# A nanobody on the helical face of a Hymenobacter protein

The surface covered by this nanobody is a largely helical, threonine-rich face of a DUF4259 domain-containing protein from Hymenobacter, with both hydrophobic and acidic patches. All structures and binding effects described here are computed predictions, not experimental measurements.

Target sequence: MATWGYYNFDNDAAADISTKFRDTHSLGLLTEALTSVTTPDAVEAEAAQQALAAAEIVAALFGKPGRDLPADLLPLTVRLSPEEEPTFRNMATQAVEAIAKRSVLQVHWGKSDDAQDWAQLQQELLGRLR

Starting nanobody: QVQLVESGGGSVQPGGSLRLSCVVSGYTFSNYFMGWFRQVPGKGLEWVSGISVSSGRTYYADSVKGRFTISQDNAKNTVYLQMNSLKPEDTAMYYCAAFPDGIGPPSFHIYWGKGTQVTVSS

The two are predicted to dock like this:
């Protein structure tokens, strides 16, 4: 899986889940990606990348898209109902926190010149999920 | 009409066990995610555990790993949550939810049960 930047859509895993969401509009797809990263003690990079993209899509469904959201996803991010927002808020928040704490992805960016930028990006995402 | 019915809640002492059941009707069990959520009055909804019905993969929140086990019986259209080593902080209303993976209408709809109360106190 290729990665070309530290933004949450700058990788093949994010492109893959974006394509699947574009094709299916599936909430189940998003929930499985988000919940997959809290179960293992260590989170692999591909799972983390998929989950961060899923969390960005959730933020867009809250009406708070990130700057890096692929433009062709924006029309598909019809706002979730008020009843459904708390469900996704909780799952996405748990996912992003797990990735920031104990993922291969966090270790990778933590070694790089982009470490602070990557960490700030995830804190801003958490803010948009609230 | 899709209906989810939880059962198995009750009162137990700390360290005790309960098994919750969620029976699904009016919906074919295929290619979707089922989850357990809980809510303490005055607090937000918390995701607890999930299962991908098609793959059988199971998922757990950090707060319950090693203590709770989700499982399914597709012949009975039922998802279970076995809760062991229960703590007072597990006290909550527990809900099951279905997240369809359909090539269906774009109505982002989650199906919910009515909930079953779990109380852990001495």
């Amino acid at each position: 899986m290729a990665t070309w930047g530290y933004y949450n859509f700058d990788n093949d895993a994010a492109a893959d889940i974006s394509t699947k969401f574009r094709d299916t509009h599936s909430l189940g797809l998003l929930t499985e990606a988000l919940t997959s990263v809290t179960t293992p003690d260590a989170v692999e990079a591909e799972a983390a990348q998929q989950a961060l993209a899923a969390a960005e899509i959730v933020a867009a469904l809250f009406g708070k898209p990130g700057r890096d959201l692929p433009a062709d996803l924006l029309p598909l991010t019809v706002r979730l109902s008020p009843e459904e927002e708390p469900t996704f808020r909780n799952m996405a928040t748990q996912a992003v926190e797990a990735i920031a704490k104990r993922s291969v992805l966090q270790v990778h960016w933590g070694k790089s010149d982009d470490a602070q930028d990557w960490a700030q990006l995830q804190q801003e995402l958490l803010g948009r999920l609230r | 009409q899709v209906q989810l019915v939880e059962s198995g809640g009750g009162s137990v002492q700390p360290g005790g066990s309960l098994r919750l059941s969620c029976v699904v009707s009016g919906y074919t069990f295929s290619n979707y995610f089922m989850g357990w959520f809980r809510q303490v009055p005055g607090k937000g909804l918390e995701w607890v555990s999930g299962i991908s019905v098609s793959s059988g993969r199971t998922y757990y929140a950090d707060s319950v790993k090693g203590r709770f086990t989700i499982s399914q019986d597709n012949a009975k259209n039922t998802v279970y949550l076995q809760m062991n080593s229960l703590k007072p902080e597990d006290t909550a209303m527990y809900y099951c939810a279905a997240f369809p993976d359909g090539i269906g209408p774009p109505s982002f709809h989650i199906y919910w049960g009515k909930g079953t109360q779990v109380t852990v106190s001495s």

Residues are numbered sequentially along each chain, without an antibody numbering scheme. On one part of the site, the binder's F33 and Y59 meet the target's E32 and T35. On another, framework residues F37, L45, W47 and W112 cover the target's T87, N90 and M91. The binder's CDR3 loop reaches across both, with F99 touching target residues on either side.

## 1. S30→G and G104→I

The S30→G and G104→I variant is predicted to bind the target better than the starting design. Neither position, in CDR1 and CDR3 respectively, makes a steady target contact before or after, although the binder's F108 gains packing against the target's V78. Replacing a flexible glycine may reshape CDR3, but neither substitution can be credited alone. Both are carried forward.

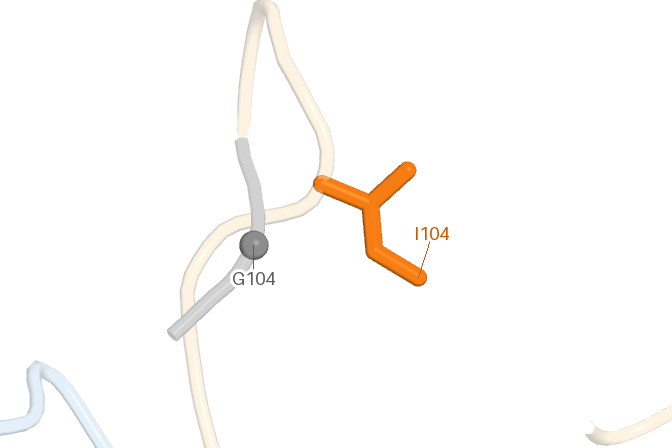
G104→I, with no target residue near enough to draw; close-ups show old side chains in gray, new ones in orange and target residues in blue. Throughout, dashed lines are the polar contacts of just the one model drawn; the text follows the consensus of the predictions, so the two can differ.

## 2. Y59→D and F108→L

Modelling Y59→D with F108→L suggests much poorer binding, with no reliable pose. In CDR2, Y59 hydrogen-bonds to the target's E32 and lies against T35 and S36, so aspartate would bring a negative charge toward an acidic partner. In CDR3, leucine offers less surface than F108 to the target's L27, L61, V78 and L80. Either could contribute, and neither is kept.

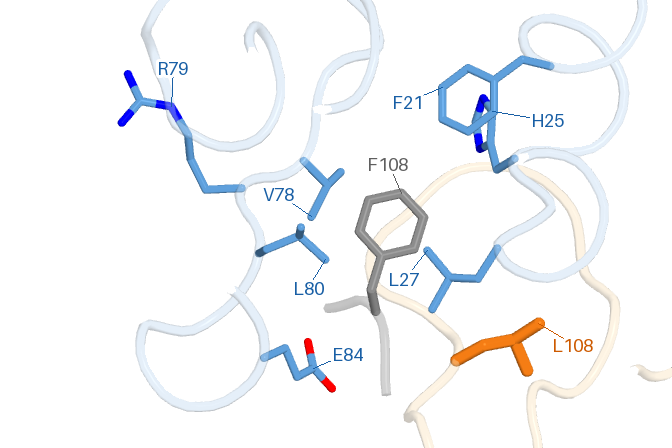
F108→L among target residues including L27, V78 and L80.

## 3. I103→V

What I103→V does to predicted binding, relative to the best design so far, is essentially nothing. This CDR3 isoleucine rests on the target's H25 and V78, whereas the shorter valine only grazes T24. The binder's D101 gains packing on the target's G28 but approaches the like-charged E32. The changes may cancel, or the lost packing may matter little. Isoleucine stays.

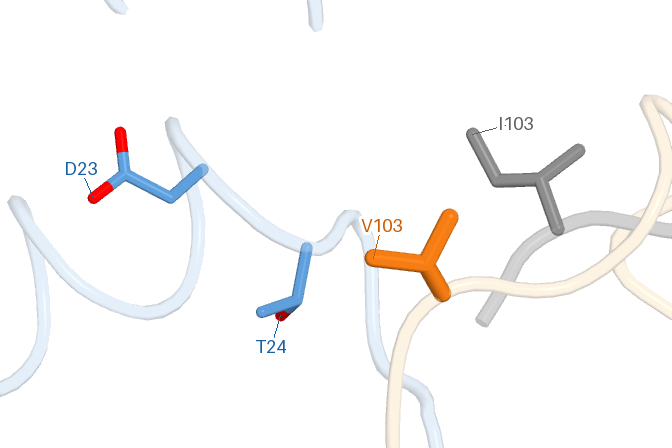
I103→V near the target's D23 and T24.

## 4. D101→S and G102→S

Versus the best design so far, D101→S with G102→S is expected to bind worse. The CDR3 aspartate accepts a hydrogen bond from the target's S26, which the shorter, neutral serine merely brushes. Position 102 makes only glancing contacts either way. The lost bond is a plausible cause, though the pair does not isolate it. Both are dropped.

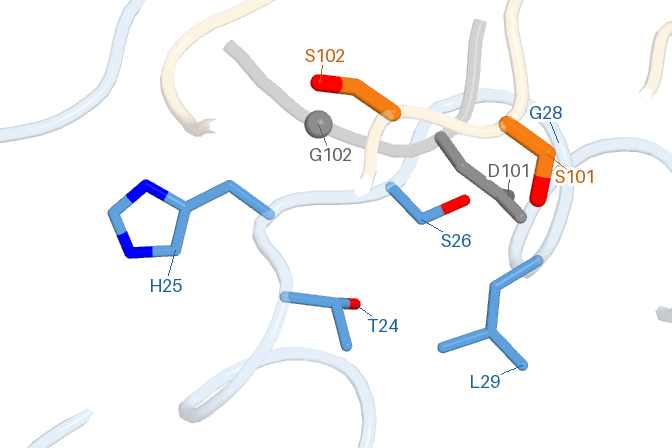
D101→S and G102→S beside the target's T24, S26 and G28.

## 5. G102→A

For the G102→A variant, the prediction is better binding. Glycine skims the target from T24 to L27 and alanine skims only T24, so contacts do not explain the gain. Alanine restricts the backbone and may help hold CDR3 in a suitable shape. It joins the best design so far.

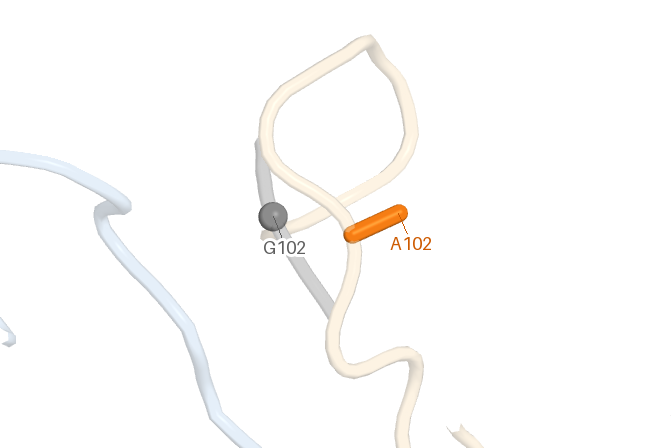
G102→A, with no target residue near enough to draw.

## 6. F33→I and S107→L

Modelling F33→I with S107→L points to far weaker binding, and no dependable pose emerges. The CDR1 ring of F33 lies against the target's T31, E32 and T35, a fit that branched isoleucine may not reproduce. S107, in CDR3, lightly touches the target from T24 to L27, where leucine could be crowded. Neither is retained.

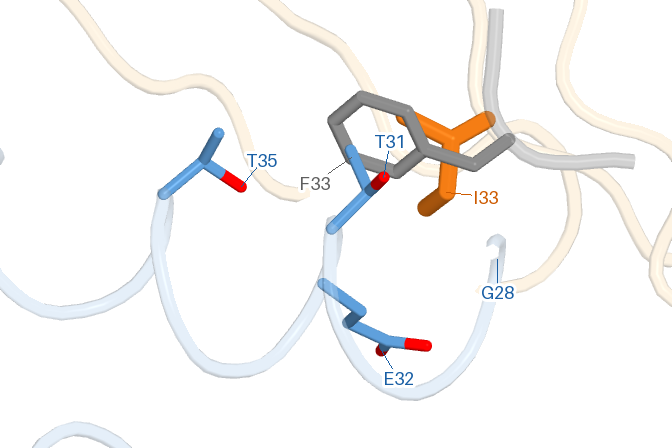
F33→I facing the target's T31, E32 and T35.

## 7. F99→K and I110→Y

What F99→K and I110→Y do together is sharply reduce predicted binding, leaving the pose uncertain. F99 sits among the target's L27, T31, T87, F88 and M91, a largely nonpolar setting that would poorly accommodate lysine's charge. Also in CDR3, I110 contacts the target's L27, E84 and F88, and tyrosine may be too large there. The pair is discarded.

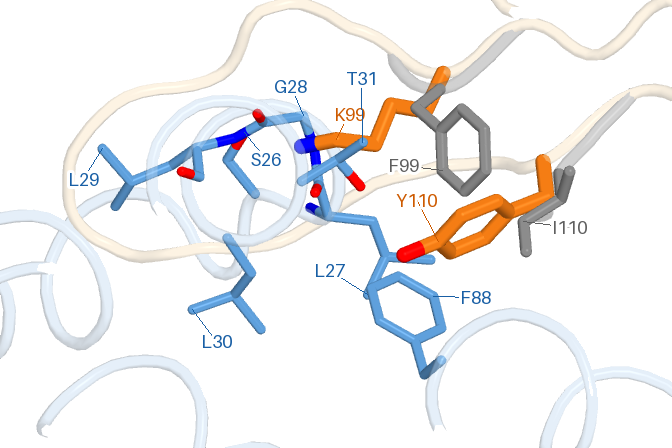
F99→K and I110→Y near target residues including L27, T31 and F88.

## 8. F33→L and F99→S

Against the best design so far, F33→L with F99→S is predicted to bind far worse, without a settled pose. Both binder rings normally touch the target's T31. Leucine remains hydrophobic but is not flat, and serine would leave the space beside the target's F88 and M91 largely unfilled. Losing both rings plausibly weakens the centre of the interface, and both phenylalanines stay.

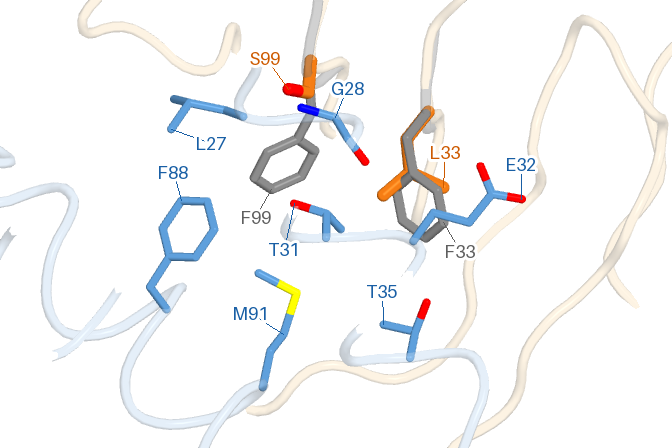
F33→L and F99→S by the target's T31, T35, F88 and M91.

## 9. M34→V and P100→Y

The M34→V and P100→Y variant comes out as a better binder in the prediction. Neither new side chain, in CDR1 and CDR3 respectively, touches the target steadily. The backbone hydrogen bond from position 100 to the target's G28 disappears, but the binder's D101 now bonds to the G28 backbone, and F108 gains packing on the target's E84 and F88.

Meanwhile, the binder's F33 loses packing on the target's E32 and T35, and F37 loses contact with the target's M91. The exchange suggests that CDR3 settles differently, though either substitution could be responsible. Both are carried forward.

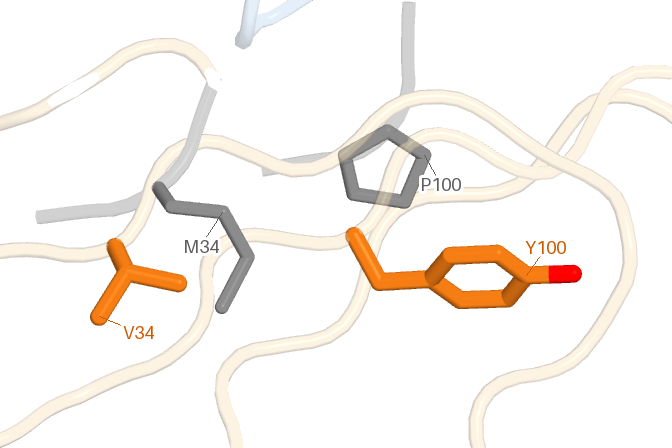
M34→V and P100→Y, with no target residue near enough to draw.

## 10. F33→Y and I110→F

Modelling F33→Y with I110→F indicates much weaker binding and yields no trustworthy pose. At this stage F33 rests on the target's T31, and I110 on the target's E84. Tyrosine adds a hydroxyl that needs room and a partner, while phenylalanine is bulkier than isoleucine. A poor fit at either position is possible, and neither change is kept.

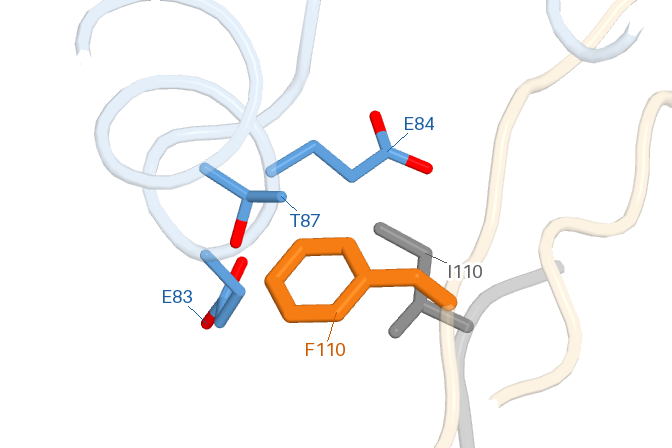
I110→F beside the target's E83, E84 and T87.

## 11. F33→D and Y59→F

The effect of F33→D with Y59→F is a large fall in predicted binding, with no clear placement on the target. Aspartate replaces the ring on the target's T31 with a negative charge near E32. Phenylalanine at binder position 59 keeps a ring but lacks the hydroxyl that bonds to E32. Their shares cannot be separated, and both are dropped.

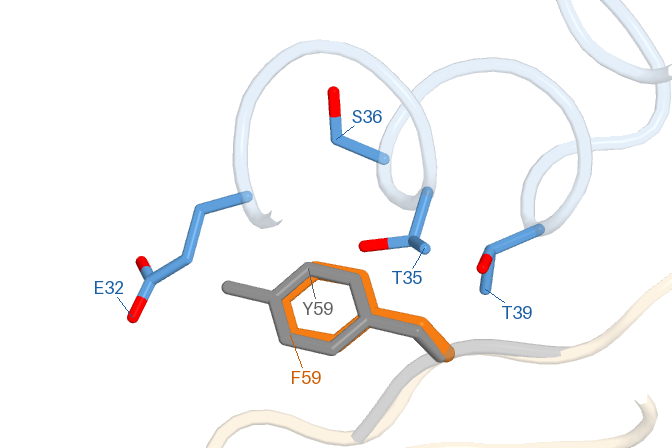
Y59→F alongside the target's E32, T35 and S36.

## 12. S52→I and Y59→T

Versus the best design so far, S52→I with Y59→T is expected to bind far worse. In CDR2, isoleucine packs against the target's E32, which serine hardly reached. Threonine keeps contact with the target's T35 but loses S36 and the hydrogen bond to E32, and the binder's W112 leaves the target's T87. Nonpolar packing seems a poor replacement for a hydrogen bond to a carboxylate. Neither is adopted.

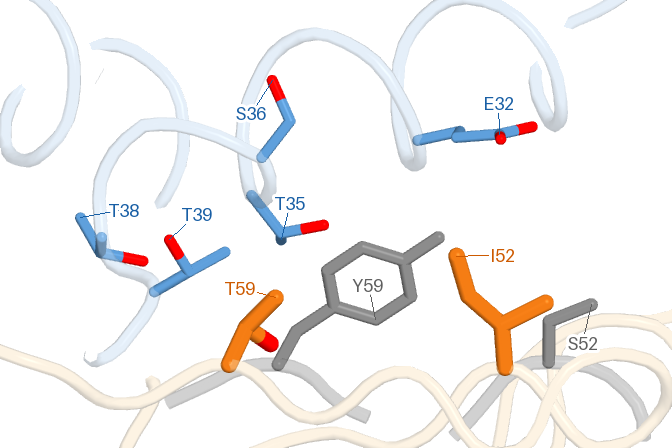
S52→I and Y59→T near the target's E32, T35 and S36.

## 13. Y59→S

For the Y59→S variant, the prediction is weaker binding. Serine touches the target's T35 and T38 but makes no bond to E32. The binder's Y60 also loses its backbone hydrogen bonds to the target's T38 and T39, and the binder's K65 loses its bond to T38. Extra packing by the binder's F33 and F37 does not make up the difference. This single substitution suggests that tyrosine both reaches E32 and positions its neighbours, so it stays.

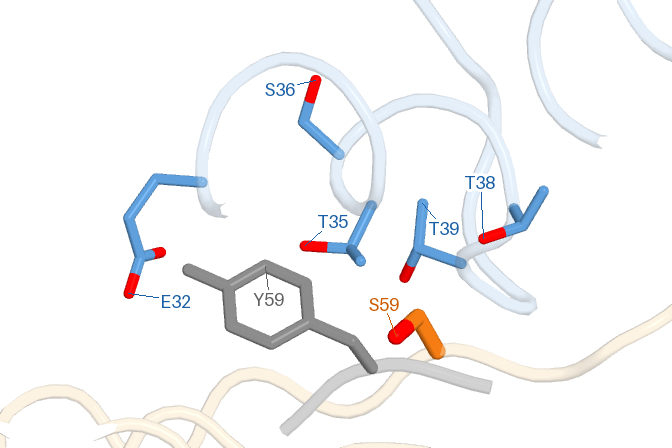
Y59→S next to the target's E32, T35, T38 and T39.

## 14. S52→R and D101→F

Modelling S52→R with D101→F suggests far poorer binding, and the pose is unresolved. Arginine could in principle pair with the target's E32, but it needs much more room than serine. Phenylalanine cannot make the hydrogen bonds that D101 forms with the target's S26 and G28 backbone. Either may be at fault, and both are set aside.

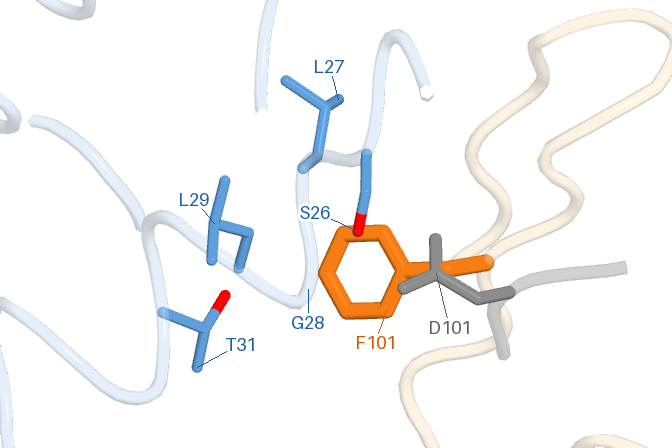
D101→F by the target's S26, L27 and G28.

## 15. Y59→L and F108→Y

What Y59→L and F108→Y do to predicted binding is greatly reduce it, with no convincing pose. Leucine, like the other replacements for Y59, lacks a long-reaching hydroxyl for the target's E32. Tyrosine at binder position 108 adds a polar group to a ring lying against the target's L27, E84 and F88, though its own cost is unknown. Neither is carried forward.

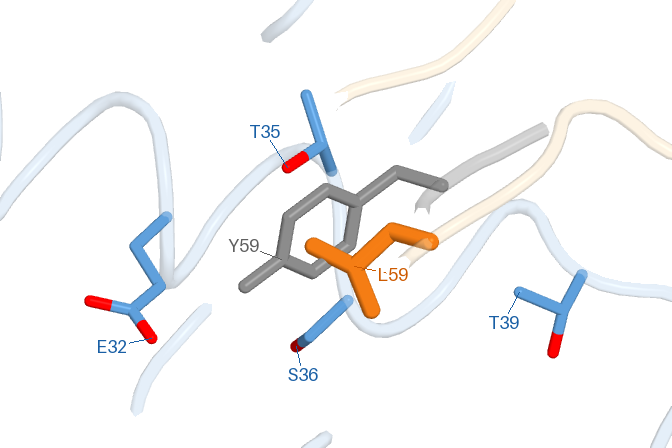
Y59→L opposite the target's E32, T35 and S36.

## 16. D101→W

Compared with the best design so far, D101→W is predicted to bind far worse. Tryptophan still lies against the target's G28, but the hydrogen bonds to S26 and the G28 backbone are gone. The binder's F33 regains the target's T35, without offsetting the loss. Together with the serine and phenylalanine variants, this suggests that the position needs a compact acceptor with aspartate's reach. D101 stays.

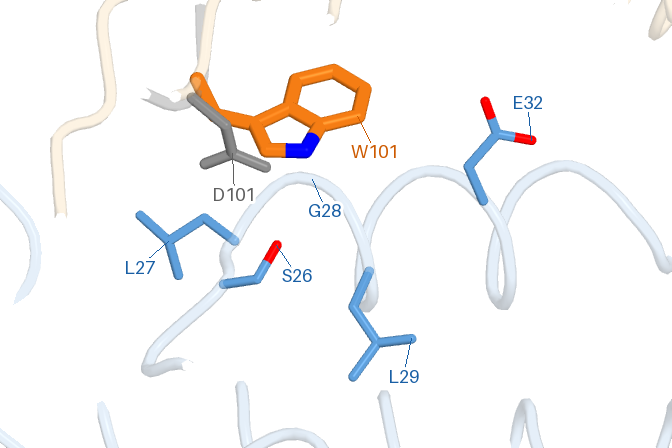
D101→W near the target's S26, G28 and E32.

## What this target wants from a binder

The best design overall carries S30→G, M34→V, P100→Y, G102→A and G104→I. It has a confidently modelled interface and is predicted to bind far better than the starting nanobody.

Final nanobody: QVQLVESGGGSVQPGGSLRLSCVVSGYTFGNYFVGWFRQVPGKGLEWVSGISVSSGRTYYADSVKGRFTISQDNAKNTVYLQMNSLKPEDTAMYYCAAFYDAIIPPSFHIYWGKGTQVTVSS

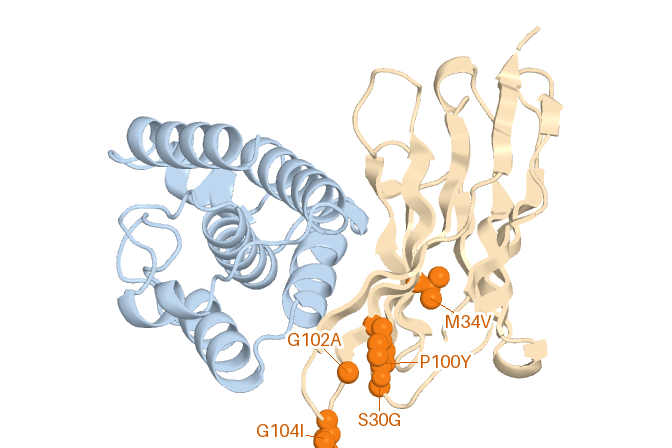
The final complex, with the target in pale blue, the binder in pale orange and side chains that differ from the start as orange spheres.

The predictions favor two polar anchors on the binder: tyrosine at 59, bonding to the target's E32, and aspartate at 101, bonding to the target's S26 and G28. Single substitutions support both. They also favor keeping F33, F99, F108 and I110 as the binder's hydrophobic cover over the target's L27, T31, E84, T87, F88 and M91, although these positions change only in pairs of substitutions.

The framework contacts are never varied. They include the binder's F37, L45, W47 and W112 around the target's T87 and M91, and salt bridges from binder D62 to target R102 and from binder K65 to target D41.

The predicted gains come from CDR1 and CDR3 positions whose new side chains have little or no target contact, probably through loop shape. The predictions favor exploring such positions, while avoiding a shortened side chain at 59, a bulky ring at 101, or charged and small polar replacements for the central phenylalanines.